The target was an SMI1/KNR4 family protein from Bacillus, or possibly one domain of it.

Target sequence: MLVEDMILNYFRKYQDEDSVIYGTLTDEEVSYIERELNVKLPDSYKWYIKQFGTGGILGIWIEGGSPGEIEESTVIETTRTFQEQGLPDGYVVIVNHGPYLMVLDTNQMKDGECPVLNWSPYEDNTIYAKDHFFEYLLCEIIEGIDSFAE

Starting binder sequence: SPRRRREIAIQRARFQALYKKPKYIRAYRRGIELSPEEVRSDLLHLLREAESVLPGEAAGEAAGFFERLDFGSEEDALRFIDFLIEAYRAAV

Here is the predicted structure of the unmutated complex.
């Protein structure tokens, strides 16, 4: 069973009035994001933003693309903001939790995937979170189901 | 556009609050005691984000609510988080 199918099933089941999902991106829009950030993005994250743009379910907000307004994409704006605060080249900000960020470290690409890290502009302590964006996303979805659906 | 950027900032702030809420739900359900210092830190970060994106009156109400919180009370924490979520919904 494909992880993409699992994610689509979770979105269909748990999308509600609190969910914000910007919409699908074209391949050209995804390529625009890669060029603006000067990175190659992992296949899993590209699939996600192609399906949903920006946002998610169950309290999840993944920075991504803004369909039809791709130059104002949330992942571009957020990554550039934190580059001004010391975010290393090749890190892409996908979640802003406030005190810390979840980032893709595209400097560690392996077989079309890269790790998700916990990074903070306020602390000199970067922590590995997951080796793969889909692993990260599924863990967040499962935690959200456990907490919100009951 | 400035309007679009404001809407995005409000939505991001709303999801920060939604993301934090499960910690307090689980603590309540499982009888897990959280330190008042940890609770204050969590809620202060949420307040600072609220102050940056909400209109002045709503931001002032959030600050007032924060000042009256019992940081040993999970119920107070959840009430504050829910207040912020509703304030963000009203602001978009």
């Amino acid at each position: 069973m494909l992880v993409e199918d699992m994610i689509l099933n979770y979105f269909r089941k748990y999308q509600d009035e609190d969910s914000v999902i910007y919409g699908t991106l074209t391949d050209e829009e995804v390529s625009y994001i890669e060029r603006e950030l000067n990175v190659k993005l992992p296949d899993s994250y590209k699939w996600y933003i192609k399906q949903f743009g920006t946002g998610g379910i169950l309290g999840i907000w993944i920075e991504g693309g803004s369909p039809g307004e791709i130059e104002e994409s949330t992942v571009i704006e957020t990554t550039r903001t934190f580059q001004e605060q010391g975010l290393p080249d090749g890190y892409v900000v996908i979640v802003n939790h406030g005190p810390y960020l979840m980032v893709l470290d595209t400097n560690q690409m392996k077989d079309g995937e890269c790790p998700v890290l916990n990074w903070s502009p306020y602390e000199d302590n970067t922590i590995y979170a997951k080796d793969h964006f889909f692993e990260y996303l599924l863990c967040e979805i499962i935690e959200g189901i456990d907490s919100f659906a009951e | 556009s400035p309007r679009r950027r404001r809407e995005i900032a409000i939505q991001r702030a709303r999801f920060q609050a939604l993301y934090k809420k499960p910690k307090y739900i689980r603590a309540y359900r499982r009888g897990i005691e959280l330190s008042p210092e940890e609770v204050r830190s969590d809620l202060l970060h949420l307040l600072r984000e609220a102050e940056s994106v909400l209109p002045g009156e709503a931001a002032g109400e959030a600050a007032g609510f924060f000042e009256r919180l019992d940081f040993g009370s999970e119920e107070d924490a959840l009430r504050f988080i829910d207040f912020l979520i509703e304030a963000y919904r009203a602001a978009v």

All structures and changes in binding described here were computed, not measured.

## Mutant 1: Q11L, R12K, R14K, R89H

Given Q11L, R12K, R14K and R89H, predicted binding dropped far below that of the starting design, the first reference. In the binder's first helix, Gln11 had rested on target Trp61, and Arg12 had formed salt bridges with target Glu63 and Glu77. Binder Arg14 and Arg89 had both paired with target Asp18. The mutant could not be placed reliably on the target, so its contacts were unknown and no single mutation could be blamed.

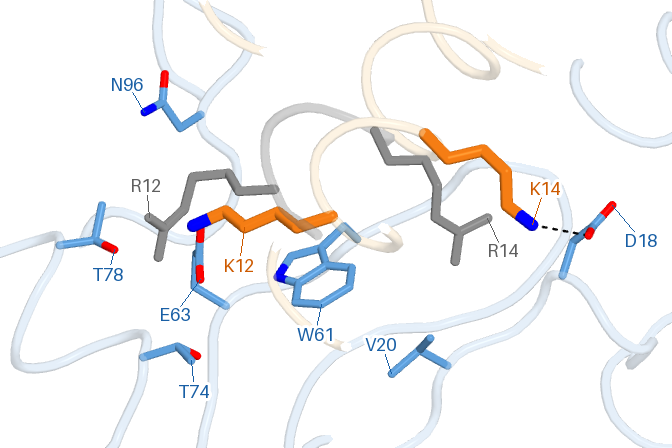
R12K and R14K near target Asp18, Trp61 and Glu63, with old side chains in gray, new ones in orange and target residues in blue. In every panel, a dashed line is a polar contact in that particular model; the text counts only contacts that most of the models share.

## Mutant 2: R4M, R12Q, Y19A, R89Y

For R4M, R12Q, Y19A and R89Y, the computed verdict on binding was strongly unfavorable. Binder Arg4, which had paired with target Glu69, lost its charge along with Arg12 and Arg89. Alanine also removed the binder's Tyr19 ring, which had lain against target His97. No dependable complex emerged, plausibly because too little positive charge remained to match this acidic surface.

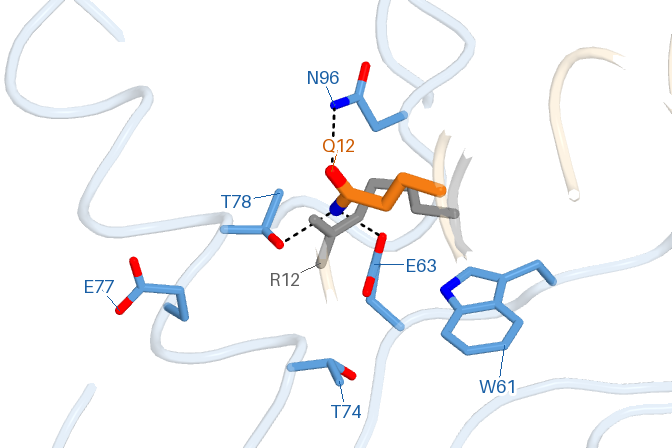
R12Q among target Trp61, Glu63, Glu77, Thr78 and Asn96.

## Mutant 3: R89N

With R89N applied, binding was expected to be greatly reduced. Arg89 had reached from the binder's fourth helix to form a salt bridge with target Asp18, and without it the binder had no well-defined position. Asparagine, being neutral and much shorter, probably supplied neither the charge nor the reach.

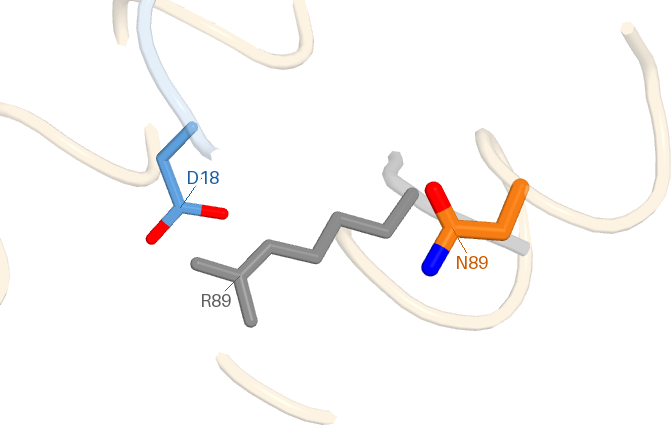
R89N beside target Asp18.

## Mutant 4: R12E, R14L, H45F, S52Q

Modelled binding fell steeply given R12E, R14L, H45F and S52Q. Binder His45, in the second helix, had touched target Pro99, while binder Ser52 had no consistent partner. R12E put a negative charge where arginine had met target Glu63 and Glu77, and R14L removed a partner of target Asp18. Repulsion and lost salt bridges were likely causes, although no trustworthy structure was available to show this.

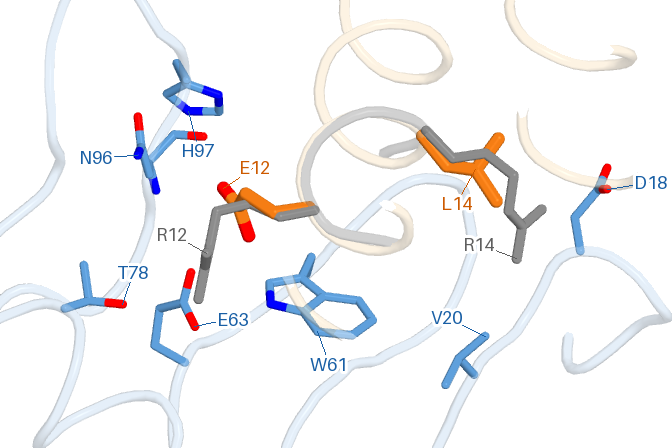
R12E and R14L, overlaid on the reference pose, near target Asp18, Trp61 and Glu63.

## Mutant 5: S1A

For S1A, the predicted effect on binding was about neutral, and the reference was kept. Ser1, at the binder's tip, had used its backbone to hydrogen-bond with target Glu72, which alanine only grazed. Elsewhere, binder Phe15 gained contact with target Ile60, and binder Tyr19 formed a hydrogen bond to target Glu140, perhaps offsetting the loss.

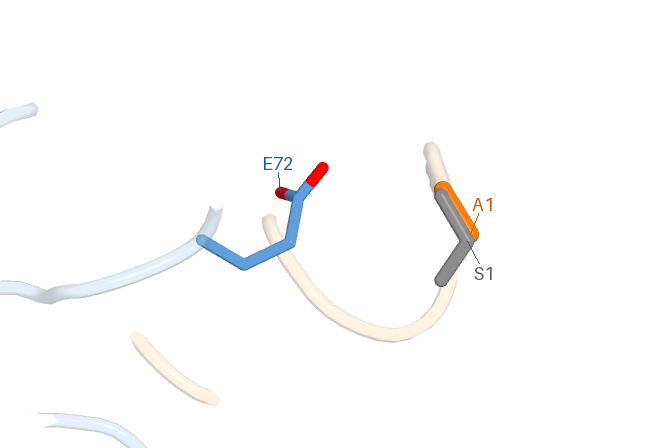
S1A beside target Glu72.

## Mutant 6: I8L

With I8L in place, predicted binding was much weaker. Ile8, in the binder's first helix, had sat against target Thr74, whereas the leucine mutant found no convincing fit. The two side chains share size and hydrophobicity but branch at different carbons. Shape may therefore have mattered, though the contacts did not explain so large a loss.

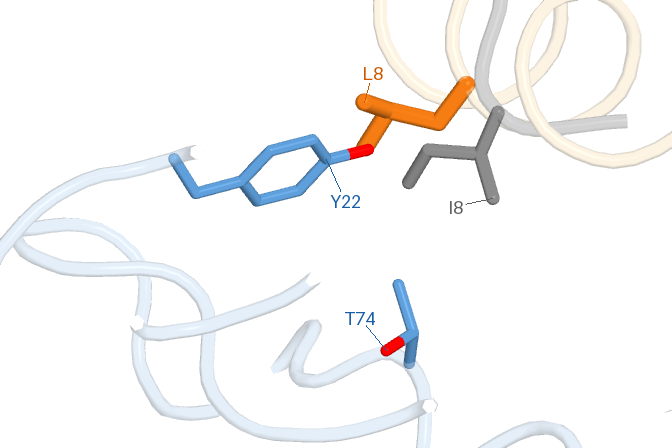
I8L near target Tyr22 and Thr74.

## Mutant 7: L18F

Given L18F, predicted binding rose, and this mutant became the reference. Leu18, in the binder's first helix, had only brushed target Asp18, Gly59 and Phe148. Phenylalanine packed against each of them, suggesting that its larger ring filled spare room. Binder Tyr19 and Ile25 also gained contact with target Tyr100 and Phe148, respectively, while binder Arg26 lost its hydrogen bond to target Ser147.

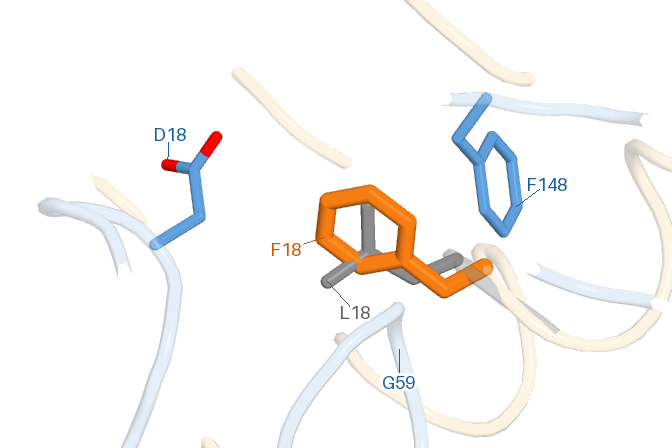
L18F among target Asp18, Gly59 and Phe148.

## Mutant 8: Q11N, R14K, K21E, I85L

For Q11N, R14K, K21E and I85L, the binding prediction was highly unfavorable. Binder Arg14 had held target Asp18 by both side chain and backbone, an arrangement that lysine may struggle to copy. Binder Lys21 had leaned on target Phe148, and its replacement added negative charge near an acidic target. Binder Ile85 had made no lasting contact. The complex was too uncertain to interpret, and the effects, including that of shortening binder Gln11, could not be separated.

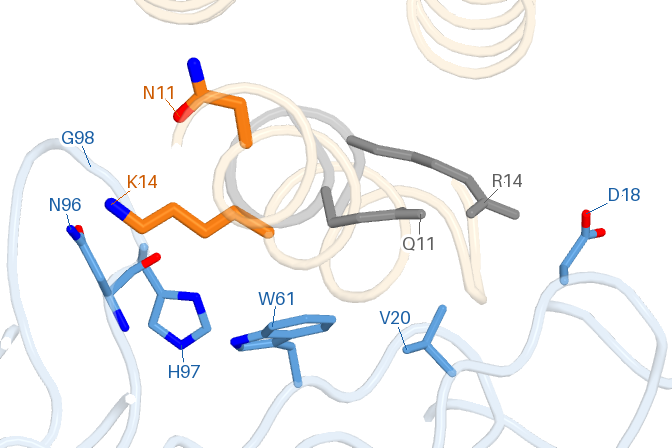
R14K and Q11N, overlaid on the reference pose, near target Asp18, Val20 and Trp61.

## Mutant 9: R26H

With R26H applied, computed binding was sharply reduced. Arg26, late in the binder's first helix, had formed a salt bridge with target Glu143. Histidine is shorter and mostly uncharged at neutral pH, so it probably could not sustain that pairing. The mutant had no reliable placement.

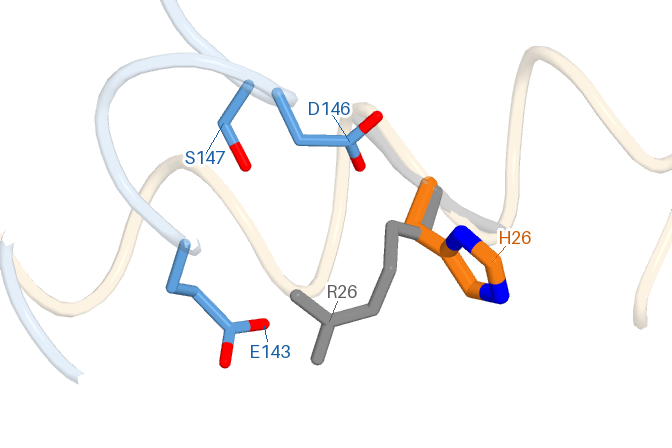
R26H, overlaid on the reference pose, near target Glu143, Asp146 and Ser147.

## Mutant 10: P22Q

Predicted binding climbed greatly given P22Q, and this mutant, still carrying L18F, became the reference. Binder Pro22 had rested against target Ser147 and Phe148. Glutamine kept those contacts and added a hydrogen bond to the backbone of target Leu58. Removing proline, which lacks a backbone NH, may also have steadied the first helix. Farther away, binder Arg4 gained a hydrogen bond to the backbone of target Pro67, while binder Tyr19 let go of target Tyr100.

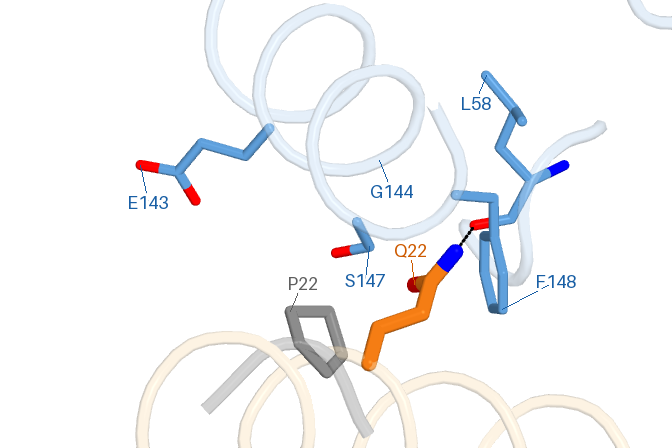
P22Q near target Leu58, Ser147 and Phe148.

## Mutant 11: R4M, R5K, Q22L, R29Y

For R4M, R5K, Q22L and R29Y, the modelled verdict on binding was very poor. Binder Arg4 had engaged target Pro67 and Glu69, and binder Arg5 had touched target Glu72. Binder Gln22 and Arg29 had hydrogen-bonded to the target backbone at Leu58 and Ser147, respectively. Methionine has no charge and leucine no side-chain donor, so lost polar contacts may together explain why no credible complex emerged.

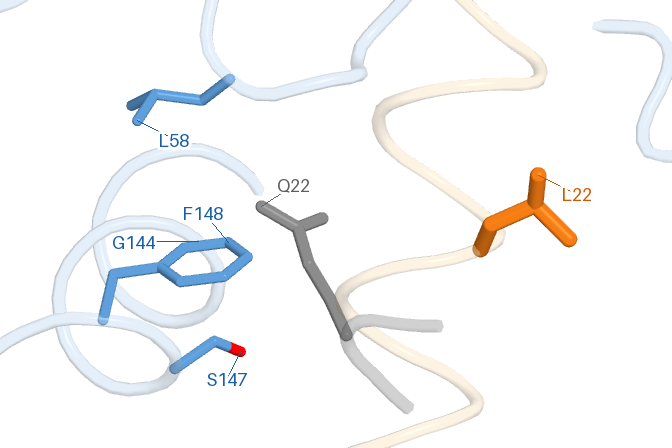
Q22L, overlaid on the reference pose, near target Leu58, Ser147 and Phe148.

## Mutant 12: Q11D

With Q11D introduced, binding was predicted to be far weaker. Binder Gln11 had packed against target Val20 and Trp61, whereas aspartate hydrogen-bonded to target Tyr22 instead. The binder shifted, its Ile8 leaving target Trp61 and its Arg14 losing the bond to the backbone of target Asp18. A carboxylate was probably costly beside hydrophobic residues on an already acidic surface.

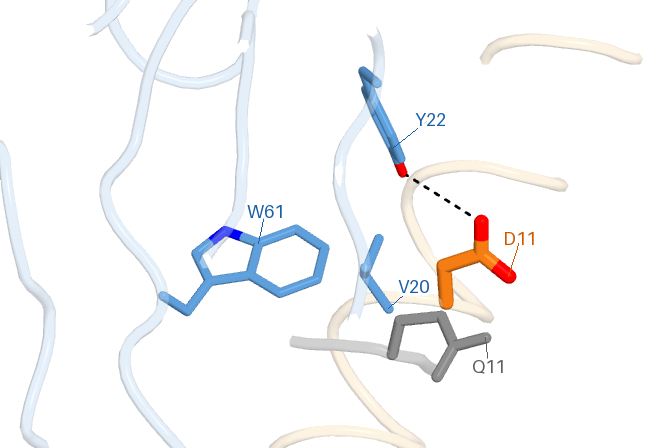
Q11D among target Val20, Tyr22 and Trp61.

## Mutant 13: R14A

Given R14A, computed binding dropped steeply. Binder Arg14 had combined packing, a salt bridge and a hydrogen bond to the backbone, all at target Asp18. Alanine kept no steady contact, and the binder moved, loosening its N-terminal hydrogen bonds to target Pro67 and Glu69. This lone mutation suggested that Arg14 helped hold the whole helix in position.

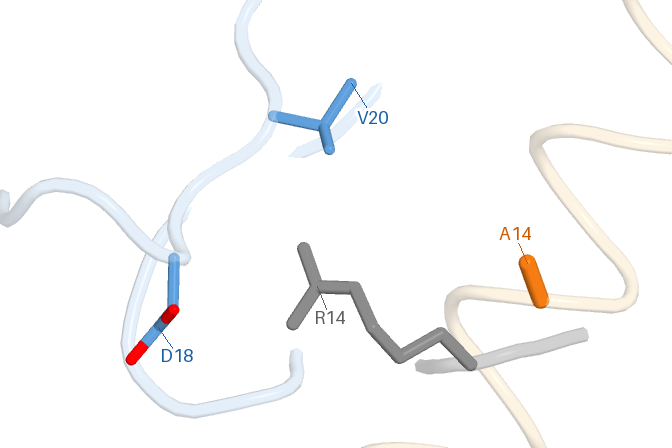
R14A near target Asp18 and Val20.

## Mutant 14: R29K

For R29K, the predicted verdict on binding was roughly neutral, leaving the reference unchanged. Arg29, toward the end of the binder's first helix, had hydrogen-bonded to the backbone of target Ser147. Lysine bonded to the backbone of target Asp146 and Ala149 instead. Either long, positive donor seemed able to serve here.

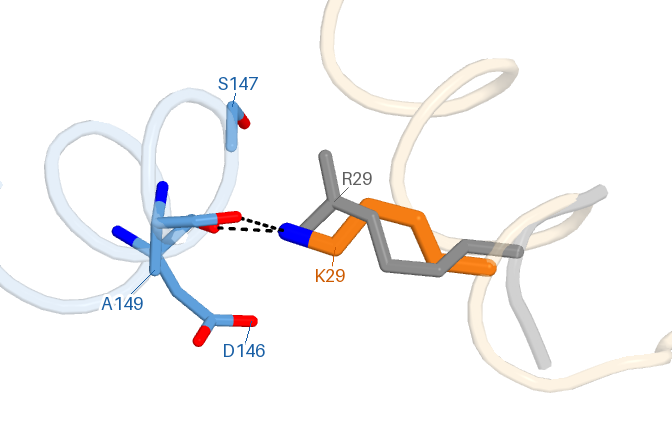
R29K near target Asp146, Ser147 and Ala149.

## Mutant 15: Q11N, F18L, K23E, R29K

With Q11N, F18L, K23E and R29K applied, modelled binding was enhanced, and this mutant became the reference. Binder Asn11 kept the packing against target Val20 and Trp61 and added a hydrogen bond to target Tyr22, as aspartate had, but without the charge. Binder Lys29 again reached the backbone of target Asp146 and Ala149.

F18L reversed the earlier L18F, trading contact with target Leu58, Gly59 and Phe148 for contact with target Asp18. Binder Glu23 only skimmed target Tyr100, where Lys23 had lacked a steady partner. Asn11 offered a tempting explanation for the gain, but it was never tested alone and had also been present in the unfavorable mutant 8, so the credit belonged to the combination.

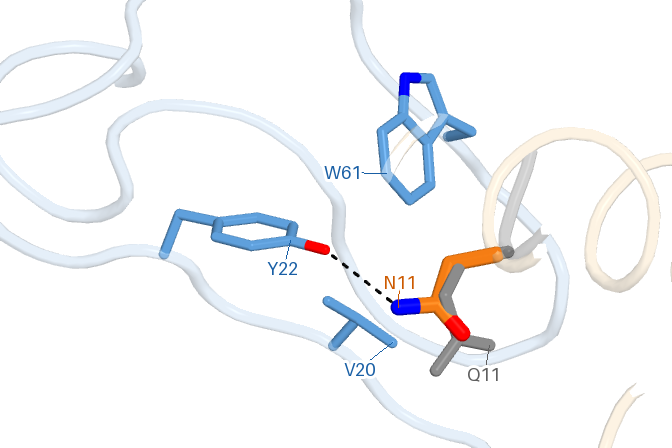
Q11N among target Val20, Tyr22 and Trp61.

## Mutant 16: K29I

Predicted binding fell sharply given K29I, and the reference stood. Isoleucine's side chain could not donate the hydrogen bonds that binder Lys29 had made to target Asp146 and Ala149, and the mutant's position on the target was uncertain. Since arginine and lysine had performed alike, this site probably needed a long, positively charged donor.

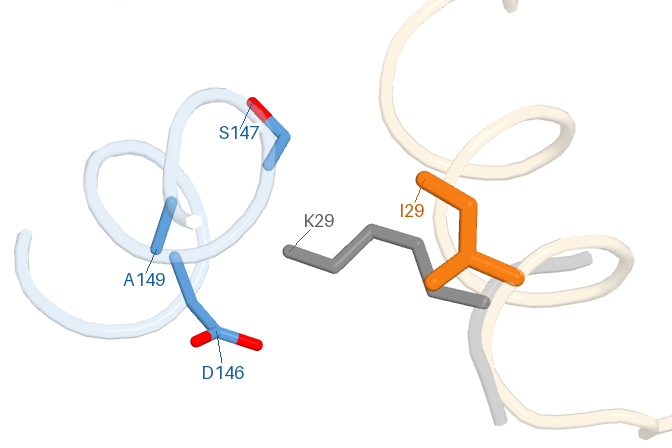
K29I, overlaid on the reference pose, near target Asp146, Ser147 and Ala149.

## The best design

Mutant 15 was the best overall, with a confidently modelled interface and predicted binding far better than at the start. It differed from the starting binder by Q11N, P22Q, K23E and R29K.

Final binder sequence: SPRRRREIAINRARFQALYKKQEYIRAYKRGIELSPEEVRSDLLHLLREAESVLPGEAAGEAAGFFERLDFGSEEDALRFIDFLIEAYRAAV

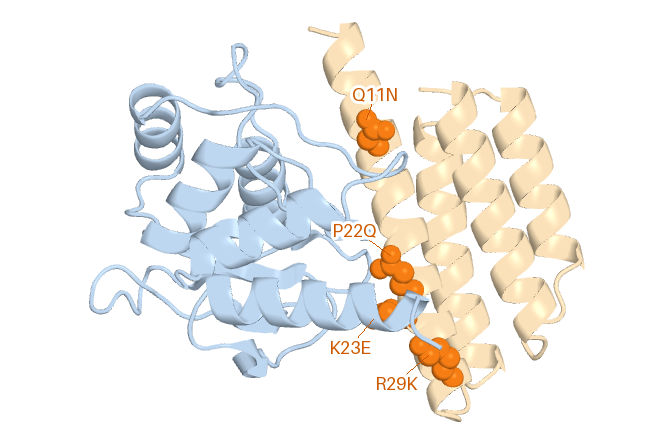
The whole final complex, with the target in pale blue, the binder in pale orange and side chains that differ from the start as orange spheres.

## What this target wanted

The predictions favored a long first helix presenting positive side chains to the target's acidic residues. Single mutations supported keeping binder Arg14 and the fourth helix's Arg89 at target Asp18, binder Arg26 at target Glu143, and lysine or arginine at binder position 29. Binder Arg4 and Arg12 paired with target Glu69 and Glu63 and also looked valuable, but were only changed alongside other residues.

Between these charges, the predictions favored close packing and neutral hydrogen bonding. On the binder, that meant isoleucine at position 8, an amide at 11 beside target Val20 and Trp61, and glutamine at 22 reaching the backbone of target Leu58. Binder Phe15 packed broadly around target Val20, Gly59 and Trp61 but was never varied. Phenylalanine at binder position 18 helped on its own, although the best design did without it.

The changes to avoid, by these predictions, were short or uncharged replacements for the anchoring positive residues, aspartate at binder position 11, and a return to proline at 22. Even a swap as mild as I8L carried a large predicted cost.